Mutating an antibody Fv against a Methanobrevibacter ArsR-type domain

The starting design is an antibody Fv that sits mainly against loops of its target, an HTH arsR-type domain-containing protein from Methanobrevibacter. Every structure and binding outcome described here comes from computational prediction, not measurement.

Target sequence: MEEELIEVISIVQSSENIEKILNYLENRIKTPTKIAKALNLSQANVSRTLKKLMKYGLVEILNPSVKVGRLYTITDLGKKALYYAKK

Starting design: VH: QVQLQESGPGLVKPSETLSLTCTVSGGSVSASGALQGWIRQPPGKGLEWIGSIFLLENIKYNPSLKSRVTISVDTSKNQFSLKMNSMTAADTAVYYCARNKGDFDPDDDPQNQIPFYYWGQGTLVTVSS VL: QSALTQPPSVSGAPGQRVAISCTGSSAYFVGSIVVHWYQQLPRTAPKLLIYGNSKRPSGVPDRFSGSQSGTSASLVITGLQPEDEADYFCQSSSGSGSKTVFGTGTKVTVL

Structure prediction before any mutation:
Amino acid sequence: MEEELIEVISIVQSSENIEKILNYLENRIKTPTKIAKALNLSQANVSRTLKKLMKYGLVEILNPSVKVGRLYTITDLGKKALYYAKK
Amino acid sequence: QVQLQESGPGLVKPSETLSLTCTVSGGSVSASGALQGWIRQPPGKGLEWIGSIFLLENIKYNPSLKSRVTISVDTSKNQFSLKMNSMTAADTAVYYCARNKGDFDPDDDPQNQIPFYYWGQGTLVTVSS
Amino acid sequence: QSALTQPPSVSGAPGQRVAISCTGSSAYFVGSIVVHWYQQLPRTAPKLLIYGNSKRPSGVPDRFSGSQSGTSASLVITGLQPEDEADYFCQSSSGSGSKTVFGTGTKVTVL
């Protein structure tokens, strides 16, 4: 297993909220507000978590040119990390 | 309903650049959630995805073609385009433009809204010396 | 080396059932796959037949159905008719459709 993948599996395993957010985004495209509402998490928590997930390449913004209404989804690396974190 | 029409040359010389345009009617290239793409099919063979543009800015390319492909959008003409450099005989194919249904609902599952629903009729591009 | 493998051909007599598999490579896919199916009649553009594994667009007869298990999917045609003779392609995409691969294709022959 590649060293990069091992690192991101550890990131997913480090927080229940990370796993919840990635699992929710596996087949969805959502704004942070919609993620927070769906998972009953604070807006601040979701925002911080998404920033971390972006840093590690586990999610992406599909419309980064806008400042409001940014749409997030899981990346292929994020799907792999989520899959192996559950094993 | 949305209709797509490819336009461009049917014959390209080796090493030259292919330039194709897809004109969208009955809908907008700027529509919320629009995913526009290019697919090709060599004669008698299968479909190969070339690349797609989502939300006018999220562009993805087939990794095997990425180094020589550019997809762009002209919102004023309601068109999206394909440029492919360094054409060879292996690039002879029918080229299709395609797009999803549109009217993307970010609250719905994207896998129900992403498939290529509308297709152009295809244009044969032959690379011949 | 294809990420999505289909049998090259299947055949059946009119009225019979045929099934087409679409198998995701384990080197490329993990977990559950999401598959769409396209029908391509001779000398025509592909047409969306099934999406999201099992959903039919308006105008597609209910004798076409799809299913998925793990990294594999299946298209079933019941009540096979002569007009079903075509090429069939599966497709899988990442969330936004930003990474797309088509299956190797299957020719359906009606005997």

Numbering runs sequentially along each chain. Antibody residues carry VH or VL, and all others belong to the target.

In CDR-H2, VH Phe54, Leu55, Glu57 and Asn58 cover target Ile29 and the Leu62–Ser65 loop, while VH Lys60 pairs with Glu60 on a strand. In CDR-H3, VH Asp107 meets Lys30 and Lys34, and VH Pro110 lies against Asn27 and Arg28. VL Val30, in CDR-L1, rests on Lys80 and helical Tyr83. Each mutant is compared with the parent, the best design so far.

Mutant 1. In the VH Asn58→Ser/Phe104→Tyr mutant, predicted recognition of the target is far poorer than in the parent. VH Asn58 lies against Leu62 in the parent, whereas VH Phe104, in CDR-H3, has no stable contact. The mutant cannot be placed reliably on the target. Serine may be too short to cover Leu62, but either mutation could be responsible.

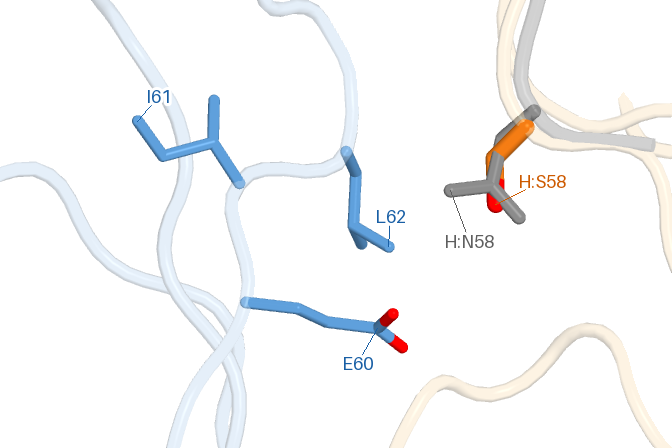
VH Asn58→Ser near target Glu60, Ile61 and Leu62, with the old side chain gray, the new one orange and target residues blue. In every panel, a dashed line is a polar contact in that particular model; a bond that most other predictions lack is treated as absent in the text.

Mutant 2. As a result of VH Lys60→Leu, much of the predicted affinity is lost. The lysine forms a salt bridge with Glu60, and with leucine no dependable binding mode emerges. Leucine offers the carboxylate neither charge nor a hydrogen bond, so this ion pair probably helps anchor CDR-H2.

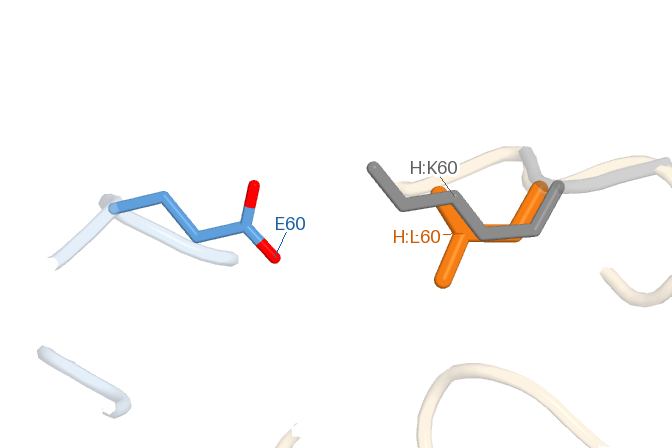
VH Lys60→Leu beside target Glu60.

Mutant 3. Predicted affinity after VH Lys60→Tyr/Asp107→Pro stands far below the parent's. The mutations remove the charges that pair with Glu60, Lys30 and Lys34, and the complex becomes uncertain. Proline also lacks an amide hydrogen, which could disturb the backbone hydrogen bond from VH Asp107 to Lys30. Losing VH Lys60 may be explanation enough, given mutant 2.

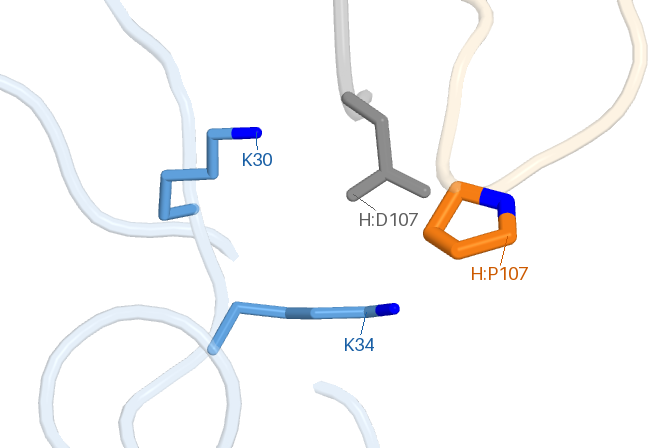
VH Asp107→Pro overlaid on the parent's pose, with target Lys30 and Lys34.

Mutant 4. The VH Asn58→Asp/Gln111→Thr mutant's affinity is expected to sink far below the parent's. VH Gln111, in CDR-H3, has no lasting contact to lose, while aspartate puts a charge where asparagine meets hydrophobic Leu62, near acidic Glu60. That mismatch could explain why no convincing complex forms, although the threonine may contribute.

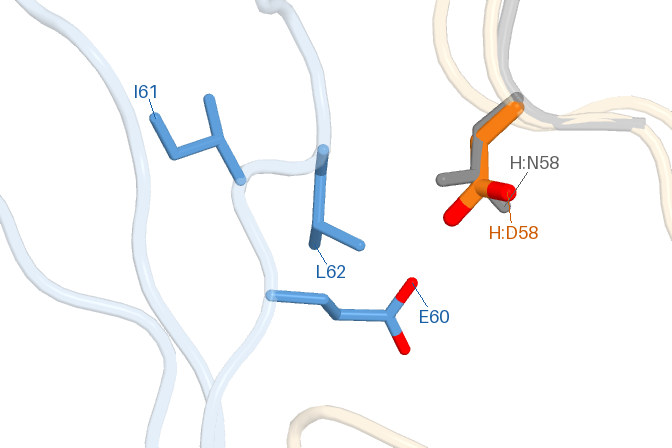
VH Asn58→Asp overlaid on the parent's pose, with target Glu60, Ile61 and Leu62.

Mutant 5. Set VH Glu57→Val against the parent, and predicted binding strongly favors the parent. The glutamate lies along Asn63, Pro64 and Ser65, hydrogen-bonding to both the backbone and side chain of Ser65. Valine is shorter and has no side-chain acceptor, which probably explains why the mutant finds no clear placement.

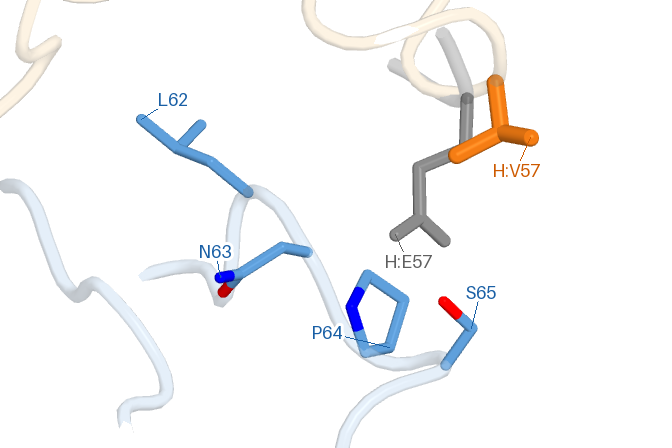
VH Glu57→Val overlaid on the parent's pose, with target Leu62 through Ser65.

Mutant 6. For VH Asp107→Ile/VL Val30→Ala, the computed outcome is strongly negative for binding. Isoleucine cannot keep the salt bridges to Lys30 and Lys34, and alanine offers less surface to Lys80 and Tyr83. No trustworthy pose remains, and the two effects cannot be separated.

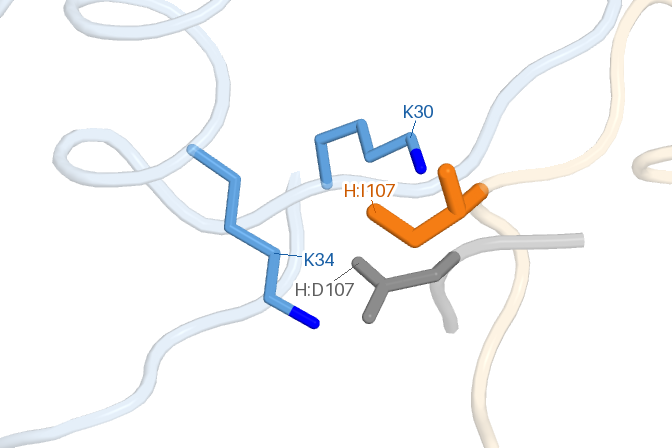
VH Asp107→Ile beside target Lys30 and Lys34.

Mutant 7. In the VL Ser94→Thr/Gly95→Ala mutant, predicted recognition improves over the parent. In CDR-L3, the serine grazes Asp76 and Lys79, and the glycine grazes Ile29 and Lys79. Neither replacement makes a stable contact, and VH Asp107 loses its salt bridge to Lys30, so contacts do not explain the gain. The added methyl groups may stiffen the loop. This mutant becomes the parent.

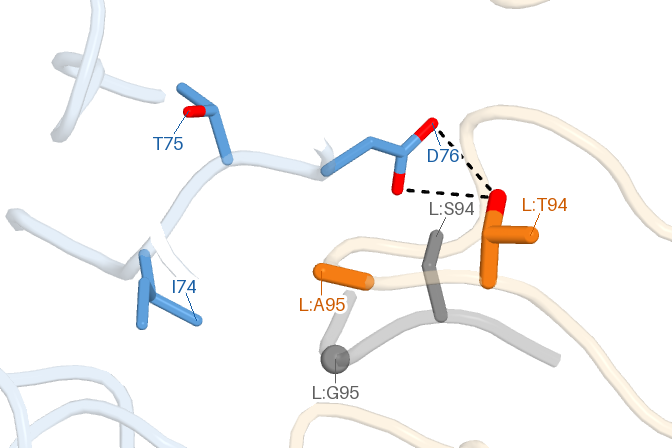
VL Ser94→Thr/Gly95→Ala near target Ile74, Thr75 and Asp76, with the old binder overlaid on the new pose.

Mutant 8. As a result of VH Leu55→Tyr, predicted affinity falls sharply. In the current parent, this CDR-H2 leucine only brushes Leu62, Asn63 and Leu71, yet with tyrosine the model cannot settle on a complex. The site may lack room for a long, rigid ring.

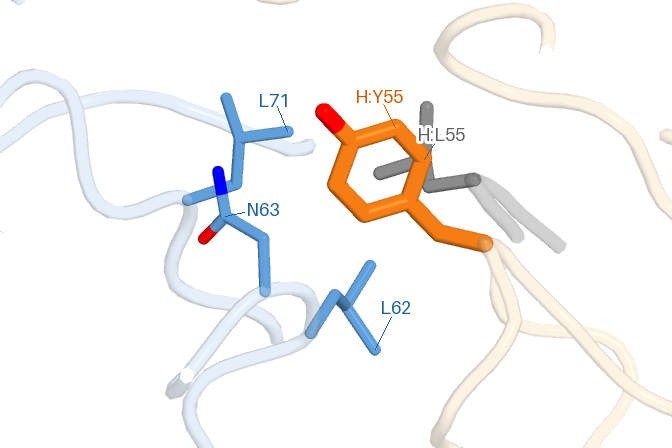
VH Leu55→Tyr among target Leu62, Asn63 and Leu71.

Mutant 9. Predicted affinity after VH Asn58→Asp/Pro110→Leu stands far below the parent's, and the binding mode is unresolved. Aspartate again replaces the neutral amide beside Leu62. Leucine replaces a proline that now rests on Ile29 and may brace CDR-H3. Aspartate is shared with mutant 4, which makes it a suspect, though neither mutant isolates it.

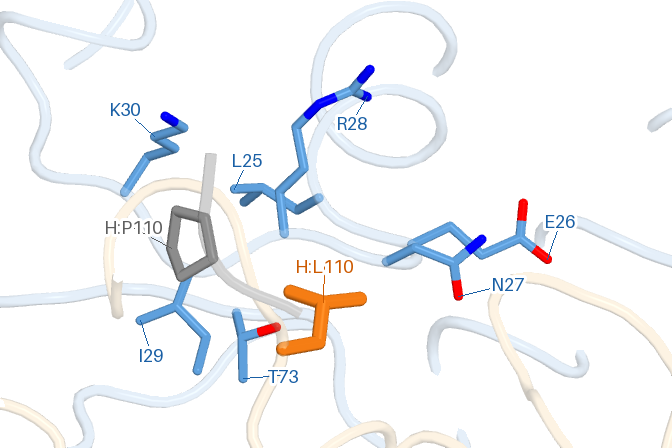
VH Pro110→Leu overlaid on the parent's pose, with target Leu25 through Lys30 and Thr73.

Mutant 10. The VH Gly33→Phe/Gln111→Tyr mutant's affinity is expected to rise above the parent's. In CDR-H1, a glycine with no regular contact becomes a ring against Ile29 and Leu71. The glutamine only skims Asn27, whereas the tyrosine makes a backbone-to-backbone hydrogen bond with it and lies against Arg28, Ile29 and Leu62. VH Phe104 and Pro106 also reach Ile29, though the latter leaves Leu71, and VH Leu55 settles on Leu62. Fuller burial of this hydrophobic patch probably explains the gain. Both mutations are carried forward.

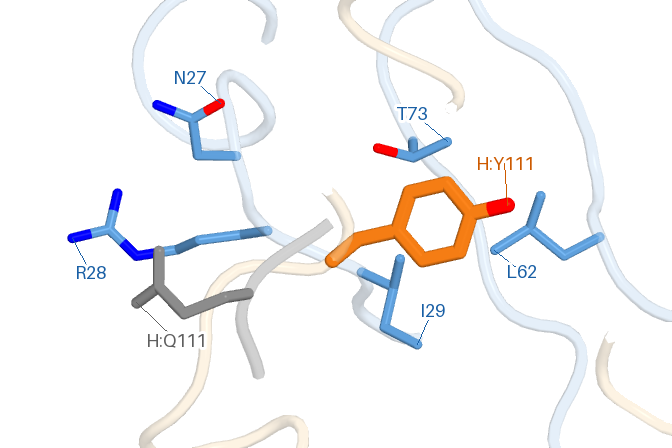
VH Gln111→Tyr with target Asn27, Arg28, Ile29, Leu62 and Thr73.

Mutant 11. Between VH Tyr111→Arg and the parent, the predicted binding advantage goes to the parent. Arginine keeps none of the tyrosine's contacts, and VH Phe33, Phe104 and Pro106 all leave Ile29. New VL contacts with Ile29, Leu62 and Asp76 do not compensate. The ring seems to hold the hydrophobic cluster together as a flexible, charged side chain cannot.

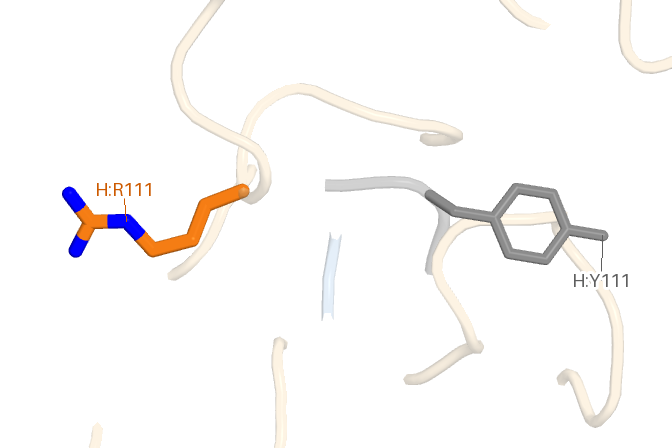
VH Tyr111→Arg, with the old binder overlaid on the new pose and no target residue close enough to draw.

Mutant 12. For VL Gly97→Leu, the computed outcome is positive for binding. Neither residue at this CDR-L3 position makes steady contact with the target. However, VL Ala95 now nestles against Ile74, Thr75 and Asp76, while VL Val30 loses Lys80. Replacing a flexible glycine may favor a loop shape that fits this surface. This mutant is the new parent.

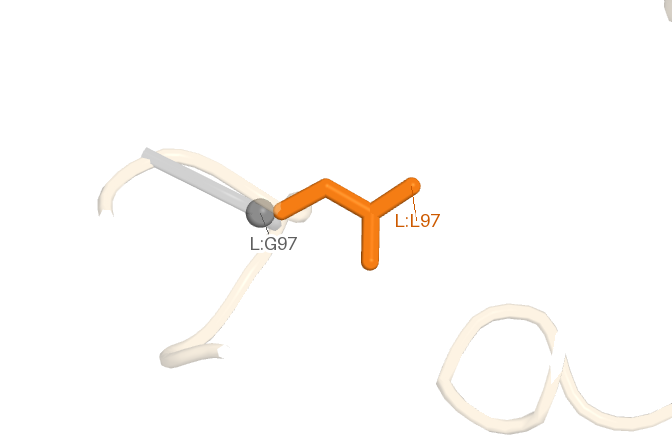
VL Gly97→Leu, with no target residue close enough to draw.

Mutant 13. In the VH Asn112→His/VL Thr94→Ser mutant, predicted recognition is far poorer than in the parent. In CDR-H3, the asparagine touches Asn27, but histidine meets Arg28 instead. VL Thr94 by now hydrogen-bonds to Asp76, which serine only grazes. Despite gains elsewhere, VH Phe33 and Phe54 leave Ile29 and VH Leu55 leaves Leu62, suggesting a shift off the hydrophobic patch.

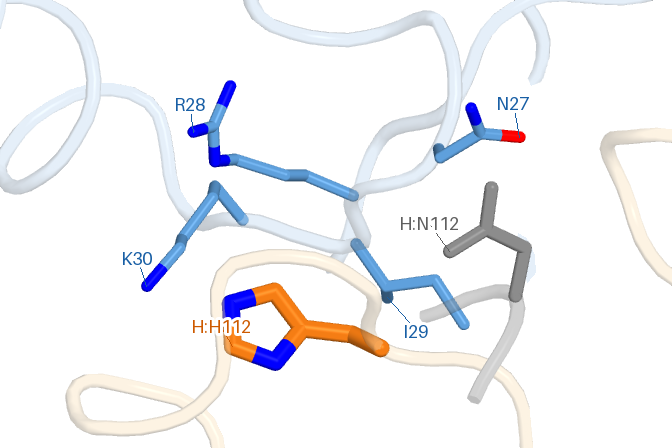
VH Asn112→His near target Asn27 through Lys30, with the old binder overlaid on the new pose.

Mutant 14. As a result of VL Thr94→Ser alone, predicted affinity is lost. Serine keeps the hydrogen bond to Asp76, but VL Ala95 no longer rests on that residue, while VL Val30 regains Lys80. Threonine's methyl group may help position the loop. The loss is smaller than in mutant 13, suggesting that the histidine adds harm there.

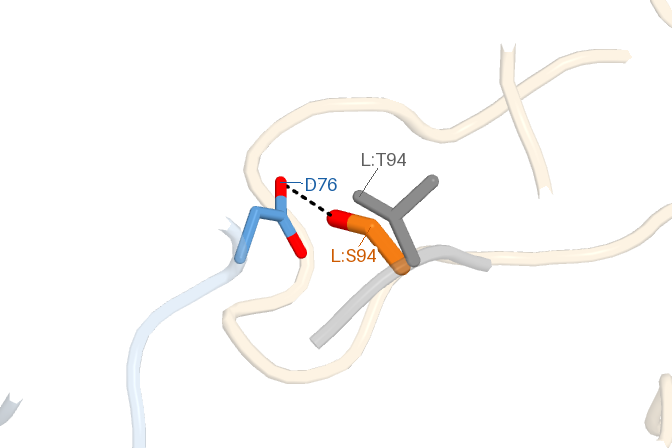
VL Thr94→Ser beside target Asp76.

Mutant 15. Predicted affinity after VH Pro115→Ala stands far below the parent's. Neither residue has a persistent target contact, yet VH Phe33 and Phe104 lose Ile29 and VH Leu55 loses Leu62. Other contacts appear, including VH Pro110 with Ile29, without making up the difference. The proline probably supports the shape of CDR-H3.

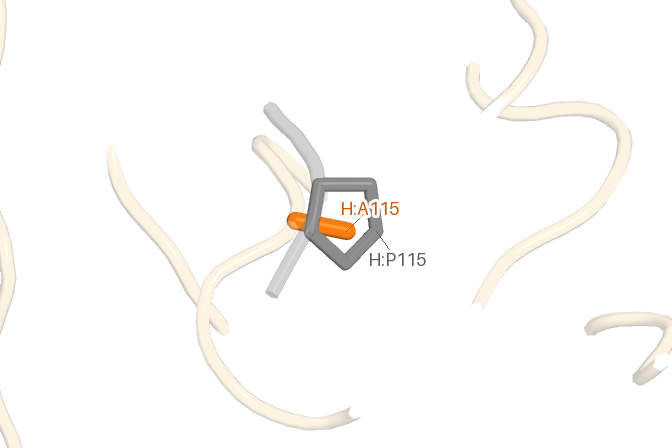
VH Pro115→Ala, with no target residue close enough to draw.

Mutant 16. The VL Val30→Gln mutant's affinity is expected to sink far below the parent's. Valine now sits against Lys79 and Tyr83, whereas glutamine only brushes these, Glu26 and Lys80. CDR-H3 gains some contacts, but VH Phe33, Phe54 and Leu55 lose their hold on Ile29 or Leu62. A compact, nonpolar side chain seems to seat better on this helix.

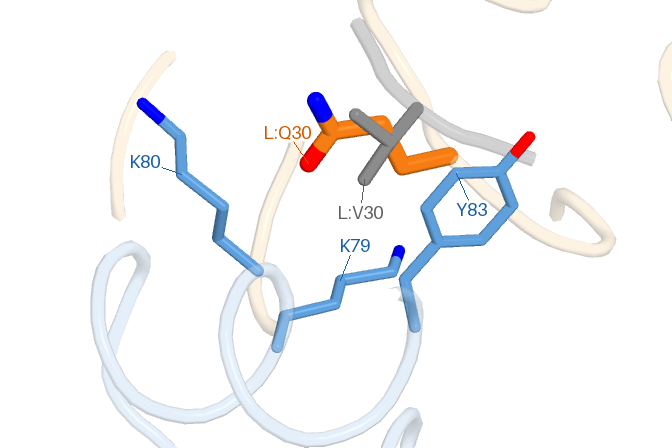
VL Val30→Gln beside target Lys79, Lys80 and Tyr83.

Mutant 17. Comparing VH Phe54→Val with the parent, predicted binding favors the parent. The CDR-H2 ring spans Ile29 and Leu62, while valine holds neither. VH Pro106 also loses Ile29, although VH Asn58 gains a hydrogen bond to the Leu62 backbone. Valine is hydrophobic too, but apparently lacks the reach.

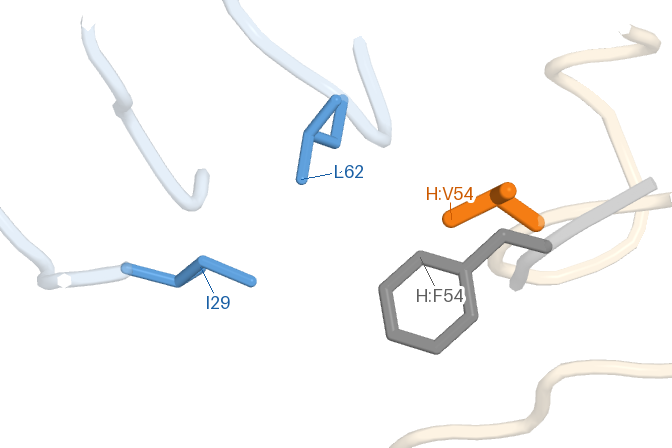
VH Phe54→Val with target Ile29 and Leu62.

The best design is mutant 12, which carries VH Gly33→Phe/Gln111→Tyr and VL Ser94→Thr/Gly95→Ala/Gly97→Leu. Its interface is modelled with confidence, and it is predicted to bind far better than the starting design.

Final design: VH: QVQLQESGPGLVKPSETLSLTCTVSGGSVSASFALQGWIRQPPGKGLEWIGSIFLLENIKYNPSLKSRVTISVDTSKNQFSLKMNSMTAADTAVYYCARNKGDFDPDDDPYNQIPFYYWGQGTLVTVSS VL: QSALTQPPSVSGAPGQRVAISCTGSSAYFVGSIVVHWYQQLPRTAPKLLIYGNSKRPSGVPDRFSGSQSGTSASLVITGLQPEDEADYFCQSSTASLSKTVFGTGTKVTVL

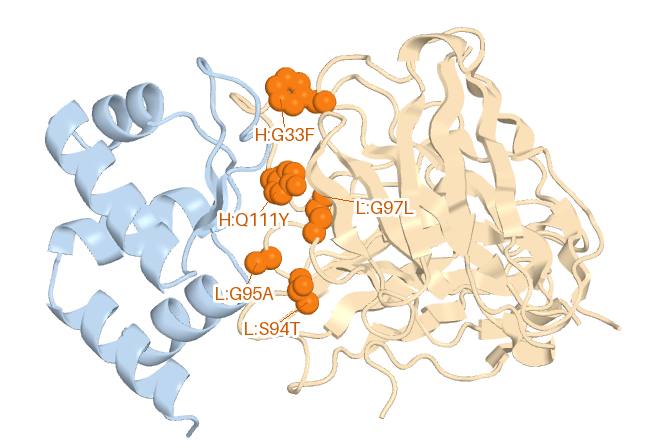
The final complex, with the target pale blue, the binder pale orange and side chains that differ from the start as orange spheres.

The predictions favor a binder that covers target Ile29, Leu62 and Leu71 with aromatic rings, here VH Phe33, Phe54 and Tyr111, supported by VH Leu55. Around this patch they favor matched polar partners: a positive charge at VH 60 for Glu60 and a long hydrogen-bond acceptor at VH 57 for Ser65. VH Asp107 pairs with Lys30 and Lys34, and VH Asn58 and Asn112 touch Leu62 and Asn27, though none of these three is tested alone.

On the VL side, they favor compact, nonpolar Val30 against Lys79 and Tyr83, Thr94 bonded to Asp76, and Ala95 fitted against Ile74 through Asp76. VL Leu97 and VH Pro115 appear to help from outside the interface, probably by shaping loops. The predictions argue against replacing the polar anchors with hydrophobic residues, trading the central rings for small or charged side chains, or placing tyrosine at VH 55 or glutamine at VL 30.